# Fitting a nanobody to a helical face of an EthD domain protein

A protein surface that mixes oily and charged side chains poses a double problem. A binder must cover the hydrocarbon closely enough to exclude water, yet leave every nearby charge either solvated or paired. The site studied here was such a surface, a largely helical face of an EthD domain-containing protein from Corynespora cassiicola Philippines.

Target sequence, possibly a single domain of the protein: MGYTIFAIQTRKSELTPNQFMDYYDNVHIPILKECVGDAFPKKHSRYFVSRQPAEEGKEDKHVPVVFYCKPEEITYDVIAIMEFEDFEAFLRFHEAYDKNPRKAEMDADQASFVDFSKLKAVATEDPHVTER

Starting nanobody sequence: EVQLVESGGGLVQAGGSLRLSCAASGSIFSDALVGWYRQAPGKQRVVVASIFPNGSTKYSNSVKGRFTISRDNAKNTVYLQMNSLKPEDTAVYYCWLLHGMGNFYWGQGTQVTVSS

Here is the predicted structure of the unmutated complex.
């Protein structure tokens, strides 16, 4: 079936949600894909948290649209979903990244828009899907 | 930086057993996904076994039931107990450690040779 990782990521505090989304899609993904080539995940999906501008003068300038929780409980900005063909493909992706002659460039790229102190990643079971 | 040192390889007759050990340096071992893969001459590396921080394990079908992976977080060490060895298990065995993006390490490997 495959091997799927959820990465839960928070934007750097100096970025707006739109700057974060634009950088992720138009700068980070192309760099990563170019550097790791065939080791890139079969599918890389990004589900960005919807955020709206807050009232002027508020510390949190972009408030998440939430259900069943307080806005301050949602500190992340994206759930990135990486789907690999299998567990070996997942390991080859990390090997390709770590052995890359452009590793320092990729590290700096990620550090420019993601707050690593808040990064979480988890593997999931195979997707359980119900369609209409 | 993490260094990984494998030991315990050698020559053994078919049906025999070996226990591989891999000692990791540094402080990230207990939070890491660790495991073993092997490479036979002229073949691609294949994952043999892995063990997650919570103790969950995965095995390739070719070794399931014969090999057991375990970890000792106090000693920063991962083990591979290999029982009922077959000639097709002959390979260089590498331990590896993954702790997030950009933190994938492996050792220099240890040779396992199974004679018929």
């Amino acid at each position: 079936m495959g091997y799927t990782i959820f990465a839960i990521q928070t934007r750097k505090s100096e970025l707006t949600p739109n700057q974060f989304m634009d950088y992720y899609d138009n700068v980070h993904i192309p760099i990563l894909k170019e550097c790791v080539g065939d080791a890139f995940p079969k599918k890389h999906s990004r589900y960005f948290v919807s955020r709206q501008p807050a009232e002027e003068g508020k510390e949190d300038k972009h408030v998440p649209v939430v259900f069943y929780c307080k806005p301050e409980e949602i500190t992340y900005d994206v759930i990135a979903i990486m789907e690999f063909e299998d567990f070996e493909a997942f390991l080859r992706f990390h090997e390709a990244y770590d052995k890359n002659p452009r590793k320092a460039e990729m590290d700096a790229d990620q550090a420019s828009f993601v707050d690593f102190s808040k990064l979480k990643a988890v593997a999931t079971e195979d997707p359980h899907v119900t369609e209409r | 930086e993490v260094q990984l040192v494998e030991s315990g390889g050698g020559l053994v007759q078919a049906g025999g057993s070996l226990r591989l050990s891999c000692a990791a340096s540094g402080s990230i071992f207990s939070d890491a996904l660790v495991g073993w893969y092997r490479q036979a001459p002229g073949k691609q590396r294949v994952v043999v076994a892995s063990i997650f921080p919570n103790g969950s394990t995965k095995y390739s079908n070719s070794v399931k039931g014969r090999f057991t992976i375990s970890r000792d977080n106090a000693k920063n060490t991962v083990y591979l107990q290999m029982n009922s060895l077959k000639p097709e298990d002959t390979a260089v065995y590498y331990c590896w450690l993954l702790h997030g993006m950009g933190n994938f390490y492996w050792g220099q490997g240890t040779q396992v040779t199974v004679s018929s």

However plausible they seem, all structures and binding effects described here were computed, not measured. Residues are numbered sequentially along each chain, without an antibody numbering scheme.

In the starting model, binder residues Leu33, Ser50, Phe52 and Trp96 gathered around the target's Phe87. The binder's CDR3 loop lay along the target helix from Phe90 to Asp98, and its framework Arg45 formed a salt bridge with the target's Glu95. Each trial made a pair of replacements in the incumbent, the best design up to that point.

## CDR3 along the target helix

Trial 1 changed the binder's methionine 101 to leucine and phenylalanine 104 to arginine. Met101 had rested against the target's Phe93, His94 and Tyr97, and Phe104 against its His94, Glu95 and Asp98. The pair was predicted to impair binding greatly, and the starting design remained the incumbent. No reliable binding arrangement emerged. Arginine might seem a natural partner for the target's acids, but any such attraction apparently could not offset losing a flat ring and a flexible methionine.

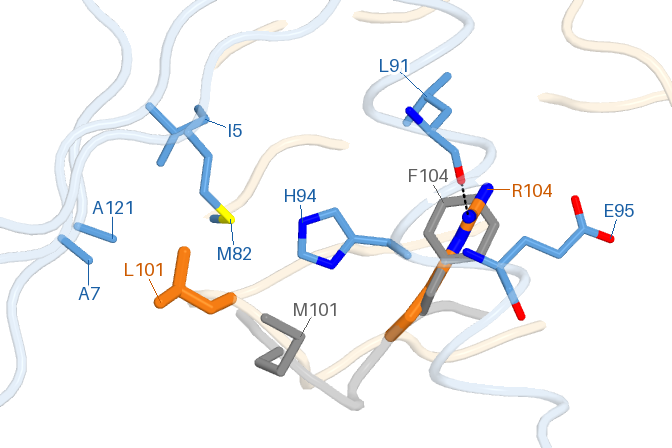
Methionine 101 to leucine and phenylalanine 104 to arginine near the target's Met82, Leu91, His94 and Glu95, with old side chains gray, new ones orange and target residues blue. Each close-up shows one of several predicted models, with close polar atoms joined by dashes; the discussion ignores those that don't recur across predictions.

Trial 2 took leucine 98 to phenylalanine and glycine 100 to aspartate. The binder's Leu98 had nestled against the target's Phe90 and His94, while Gly100 only grazed His94. This variant was expected to bind far more loosely and was dropped. It could not be placed on the target with confidence. The ring may have been too bulky, or aspartate may have restricted a loop that needed glycine's flexibility.

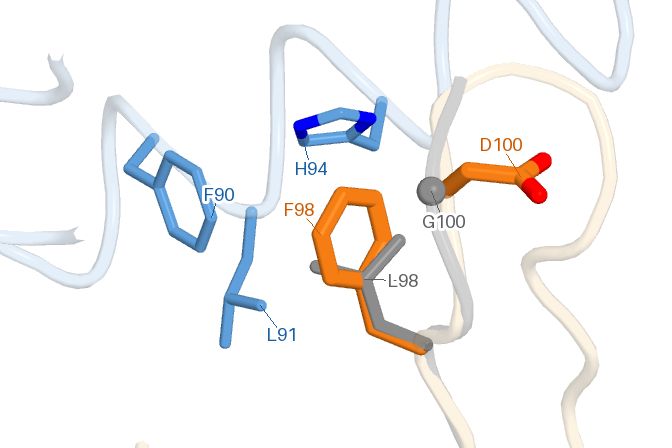
Leucine 98 to phenylalanine and glycine 100 to aspartate, overlaid on the earlier pose beside the target's Phe90, Leu91 and His94.

Trial 3 changed leucine 98 to glutamine and phenylalanine 104 to leucine, altering the side chains that met the target's Phe90 and His94 and its stretch from His94 to Asp98. By prediction, this binder should bind much less avidly than the incumbent, so it was set aside. Its position on the target was uncertain. Glutamine would bring a polar amide into an oily contact, and leucine would cover less helix than a ring, so either could have contributed.

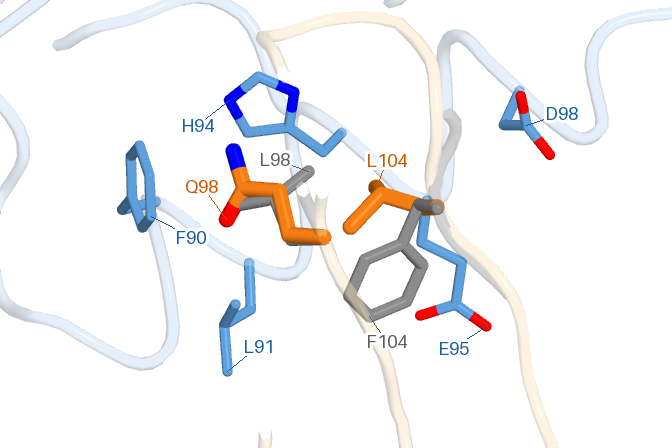
Leucine 98 to glutamine and phenylalanine 104 to leucine, superimposed on the earlier pose with the target's Phe90, His94, Glu95 and Asp98.

## CDR2 and the aromatic patches

Trial 4 changed lysine 58 to arginine and methionine 101 to phenylalanine. Lys58, in the binder's CDR2, had no lasting contact, whereas Met101 lay against the target's Phe93, His94 and Tyr97. The computed hold on the target became tighter, and both replacements entered the incumbent. Arg58 now leaned on the target's Phe87, and Phe101 kept methionine's partners while reaching the target's Gln110. Arginine's flat guanidinium group and phenylalanine's ring both suit aromatic neighbors, which may explain the gain, although their shares could not be separated.

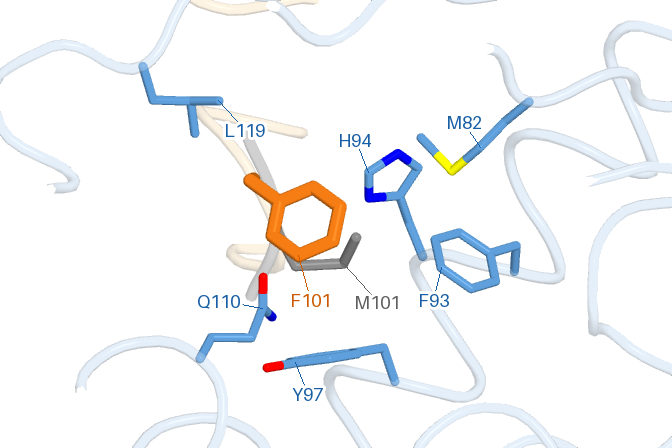
Methionine 101 to phenylalanine among the target's Met82, Phe93, His94, Tyr97 and Gln110.

Trial 5 combined phenylalanine 52 to methionine with leucine 98 to tyrosine. The binder's Phe52 had touched the target's Phe87, and Leu98 its Phe90 and His94. These replacements were modelled as sharply weakening binding and were not kept. No trustworthy complex was obtained. As with phenylalanine earlier, a ring at position 98 may have fitted poorly, though removing the ring at 52 could also have mattered.

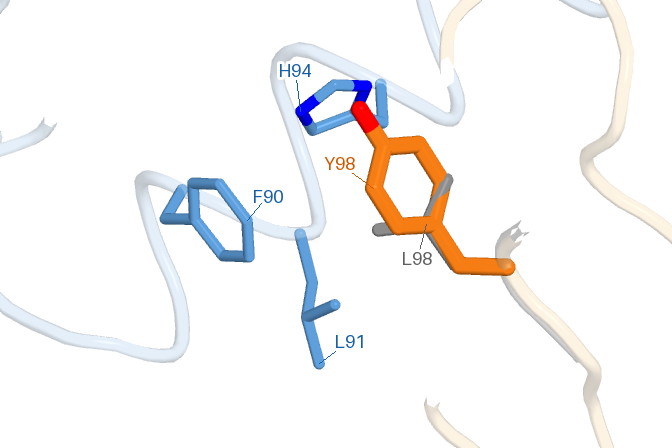
Leucine 98 to tyrosine, laid onto the earlier pose next to the target's Phe90, Leu91 and His94.

Trial 6 changed glycine 55 to aspartate and serine 56 to alanine, at CDR2 positions that had no persistent contact with the target. The variant was predicted to bind more tightly and became the incumbent. Neither new residue engaged the target, so direct contacts did not explain the result. An effect on the loop's shape was possible but unproven.

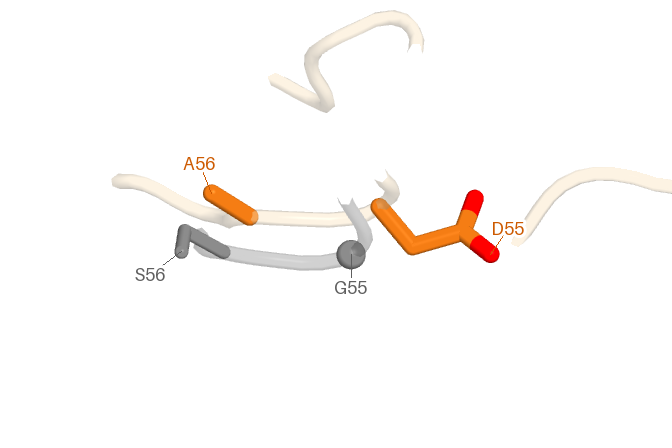
Glycine 55 to aspartate and serine 56 to alanine, with no target residue near enough to be drawn.

## Around the target's Phe87, Asp98 and Lys103

Trial 7 took serine 50 to phenylalanine and phenylalanine 104 to tyrosine. Ser50 had sat against the target's Phe87. In this incumbent, Phe104 lay on the target's Glu95 and Asp98, with a backbone hydrogen bond to the latter. The resulting binder was expected to bind far less avidly and was discarded. The modelling found no dependable placement for it. Tyrosine added only a hydroxyl, so the large ring at position 50 was the more obvious suspect, without clearing tyrosine.

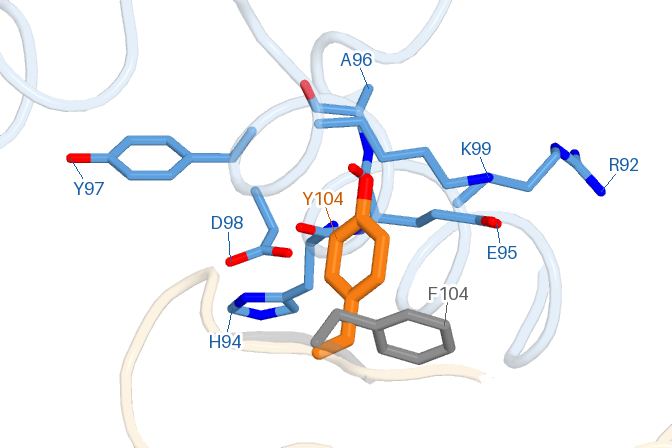
Phenylalanine 104 to tyrosine, overlaid on the earlier pose near the target's His94, Glu95, Asp98 and Lys99.

Trial 8 paired serine 50 to phenylalanine, again beside the target's Phe87, with asparagine 103 to glutamate. The binder's Asn103 had hydrogen-bonded to the target's Lys103. The predicted hold was much looser, and the incumbent stood. The binding arrangement was again unresolved. Glutamate could in principle pair with lysine, but crowding at position 50, a possibility shared with the preceding trial, may have masked any benefit.

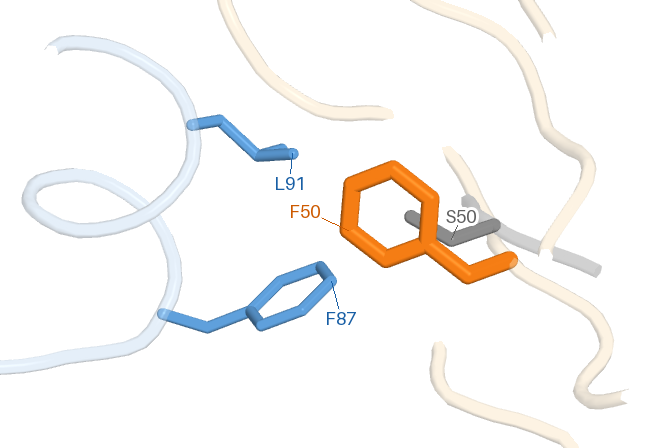
Serine 50 to phenylalanine beside the target's Phe87 and Leu91.

Trial 9 changed leucine 33 to proline and phenylalanine 52 to methionine. Both original side chains had bordered the target's Phe87. The pair was computed to impair binding severely and went no further. No convincing complex formed in the model. Proline lacks a backbone NH and can distort a strand, while methionine lacks a flat face, so both plausibly eroded the cradle around Phe87.

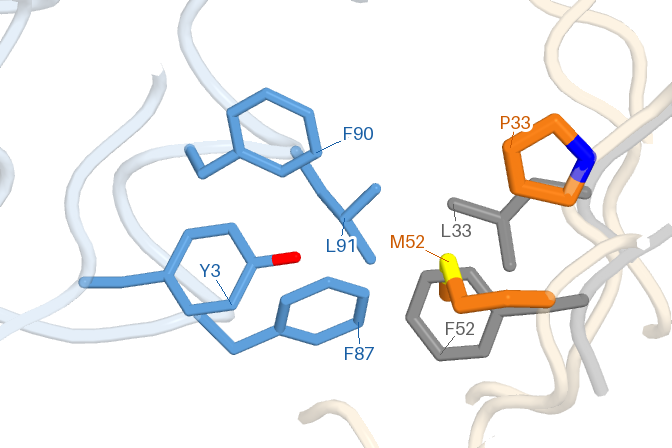
Leucine 33 to proline and phenylalanine 52 to methionine near the target's Tyr3, Phe87, Phe90 and Leu91.

## The tip of CDR3 and the CDR2 flank

Trial 10 changed arginine 58 to methionine and phenylalanine 101 to leucine. By now Arg58 touched the target's Tyr3 as well as Phe87, and Phe101 touched its Met82, Phe93, His94, Tyr97 and Gln110. This variant was predicted to bind far more loosely and was rejected. Met58 kept Phe87 but lost Tyr3, and Leu101 lost Met82 and Gln110. Elsewhere, the binder's Phe52 left Phe87, and its Gly102 lost backbone hydrogen bonds to the target's His94 and Lys103. Smaller side chains apparently reached less surface and let neighboring contacts slip.

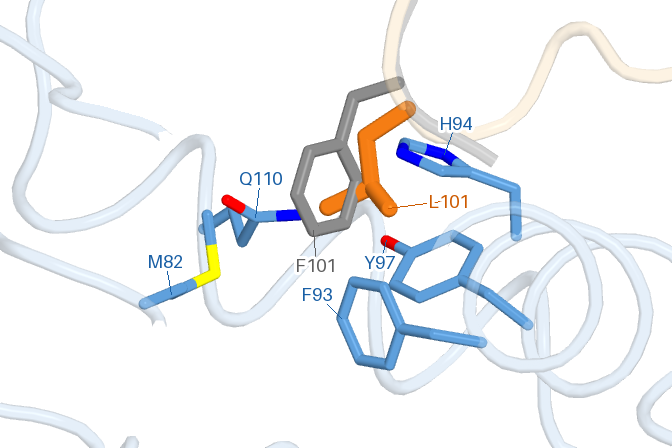
Phenylalanine 101 to leucine amid the target's Met82, Phe93, His94, Tyr97 and Gln110.

Trial 11 combined phenylalanine 101 to leucine with glycine 102 to histidine. Phe101 had occupied the target pocket around Phe93 and Tyr97, and Gly102 had bonded through its backbone to the target's His94 and Lys103. According to the model, this binder should bind much less avidly, so the incumbent stayed. Leu101 instead touched the target's Leu119 and made a backbone hydrogen bond to His94, while His102 lay on Tyr97. Glycine's bonds disappeared, as did the binder's Asn103 bond to the target's Lys103. The loop tip seemed to have rearranged, perhaps to accommodate a side chain at 102.

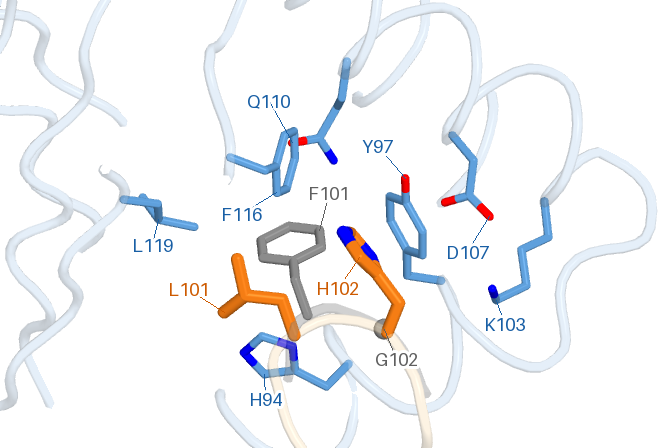
Phenylalanine 101 to leucine and glycine 102 to histidine near the target's His94, Tyr97, Lys103 and Leu119.

## The binder's face opposite Phe87 and the adjoining helix

Trial 12 changed serine 50 to arginine and leucine 98 to isoleucine, at the contacts with the target's Phe87 and with its Phe90 and His94, respectively. The computed hold was far looser, and neither replacement was kept. The binder adopted a different pose. Arg50 hydrogen-bonded to the target's Tyr23 and formed a salt bridge with Asp109, while Ile98 met its Gln19, Asp22 and Tyr23, with a backbone bond to Gln19. A long, charged residue at 50 probably suited the original site poorly, and the new polar contacts did not compensate.

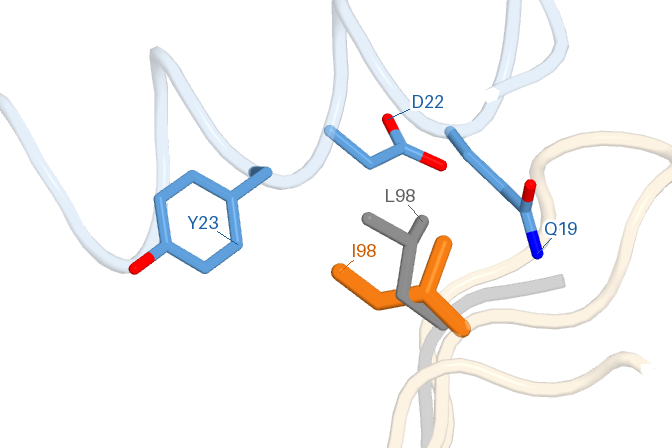
Leucine 98 to isoleucine, with the old binder laid onto the new pose by the target's Gln19, Asp22 and Tyr23.

Trial 13 took leucine 33 to valine and arginine 58 to leucine. Both old residues had touched the target's Phe87, and Arg58 also its Tyr3. The pair was predicted to weaken binding greatly and was abandoned. Val33 made no steady contact, and Leu58 retained only Phe87. Both replacements remained hydrophobic where they faced the ring, which suggested that reach mattered as well as oiliness.

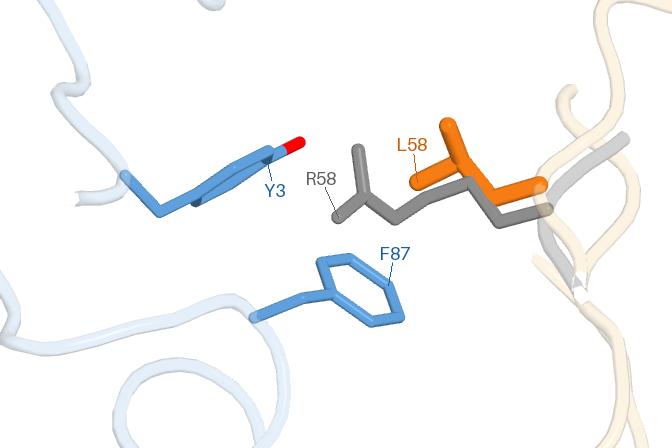
Arginine 58 to leucine beside the target's Tyr3 and Phe87.

Trial 14 changed asparagine 103 to tyrosine and phenylalanine 104 to valine. The binder's Asn103 had bonded to the target's Lys103, and Phe104 had covered its Glu95 and Asp98. The variant was expected to bind much more loosely and was not retained. Its placement could not be established. Tyrosine may have been too large to reproduce the short amide's hydrogen bond, and valine too small to cover the helix.

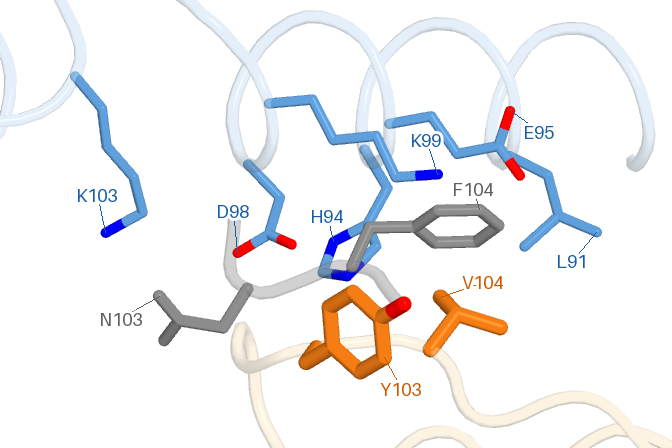
Asparagine 103 to tyrosine and phenylalanine 104 to valine near the target's Glu95, Asp98, Lys99 and Lys103.

Trial 15 changed alanine 32 to serine and serine 50 to alanine. Ala32, in the binder's CDR1, had no stable contact, while Ser50 adjoined the target's Phe87. This binder was predicted to bind more avidly than the incumbent and replaced it. Ser32 remained out of contact, Ala50 kept Phe87, and the binder's framework Tyr37 gained a contact with the target's Leu91. Removing a hydroxyl beside an oily ring without adding bulk may have allowed a closer fit, although Ser32 could have helped indirectly.

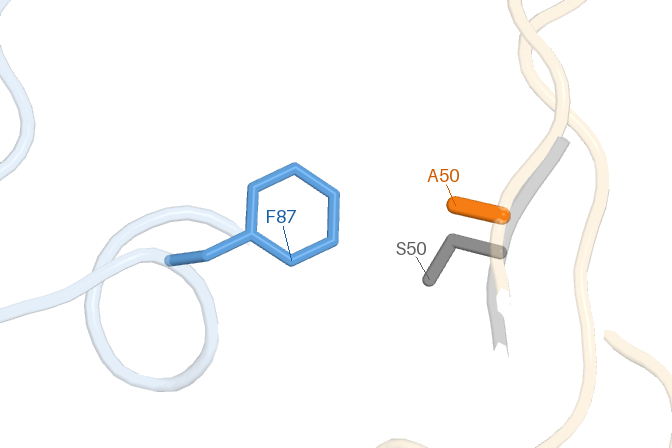
Serine 50 to alanine next to the target's Phe87.

## The assembled interface

The best design overall came from trial 15 and carried Ser32, Ala50, Asp55, Ala56, Arg58 and Phe101. It was predicted to bind far better than the starting nanobody, with a confidently modelled interface.

Final nanobody sequence: EVQLVESGGGLVQAGGSLRLSCAASGSIFSDSLVGWYRQAPGKQRVVVAAIFPNDATRYSNSVKGRFTISRDNAKNTVYLQMNSLKPEDTAVYYCWLLHGFGNFYWGQGTQVTVSS

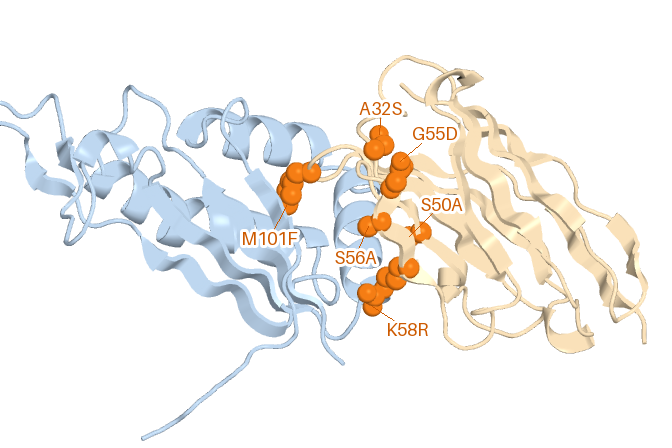
The whole final complex, with the target pale blue, the binder pale orange and side chains that differ from the start shown as orange spheres.

## What this target wants from a binder

Because replacements came in pairs, the preferences at single positions remain inferences. Around the target's Phe87 and Leu91, the predictions favor a close, mostly nonpolar cradle built from the binder's Leu33, Tyr37, Val47 and Trp96. Position 50 appears to need a small side chain, with alanine in the best design, and position 58 a long, flat-ended arginine that also reaches the target's Tyr3.

Along the helix, they favor leucine at binder position 98 against the target's Phe90 and His94, phenylalanine at 101 among its Phe93, His94 and Tyr97, and phenylalanine at 104 across its Glu95 and Asp98. Polar contacts complete the fit. The binder's Gly102 backbone bonds to the target's His94 and Lys103, its Asn103 to that same lysine, and its Phe104 backbone to the target's Asp98 and Lys99. The binder's Arg45 and Trp106, never varied, both engage the target's Glu95.

The predictions argue against bulk at binder position 50, proline or valine at 33, methionine or leucine at 58, and leucine at 101. They also favor leaving Phe52, Leu98 and the run from Gly102 to Phe104 alone, since every variant that altered them was computed to bind far worse.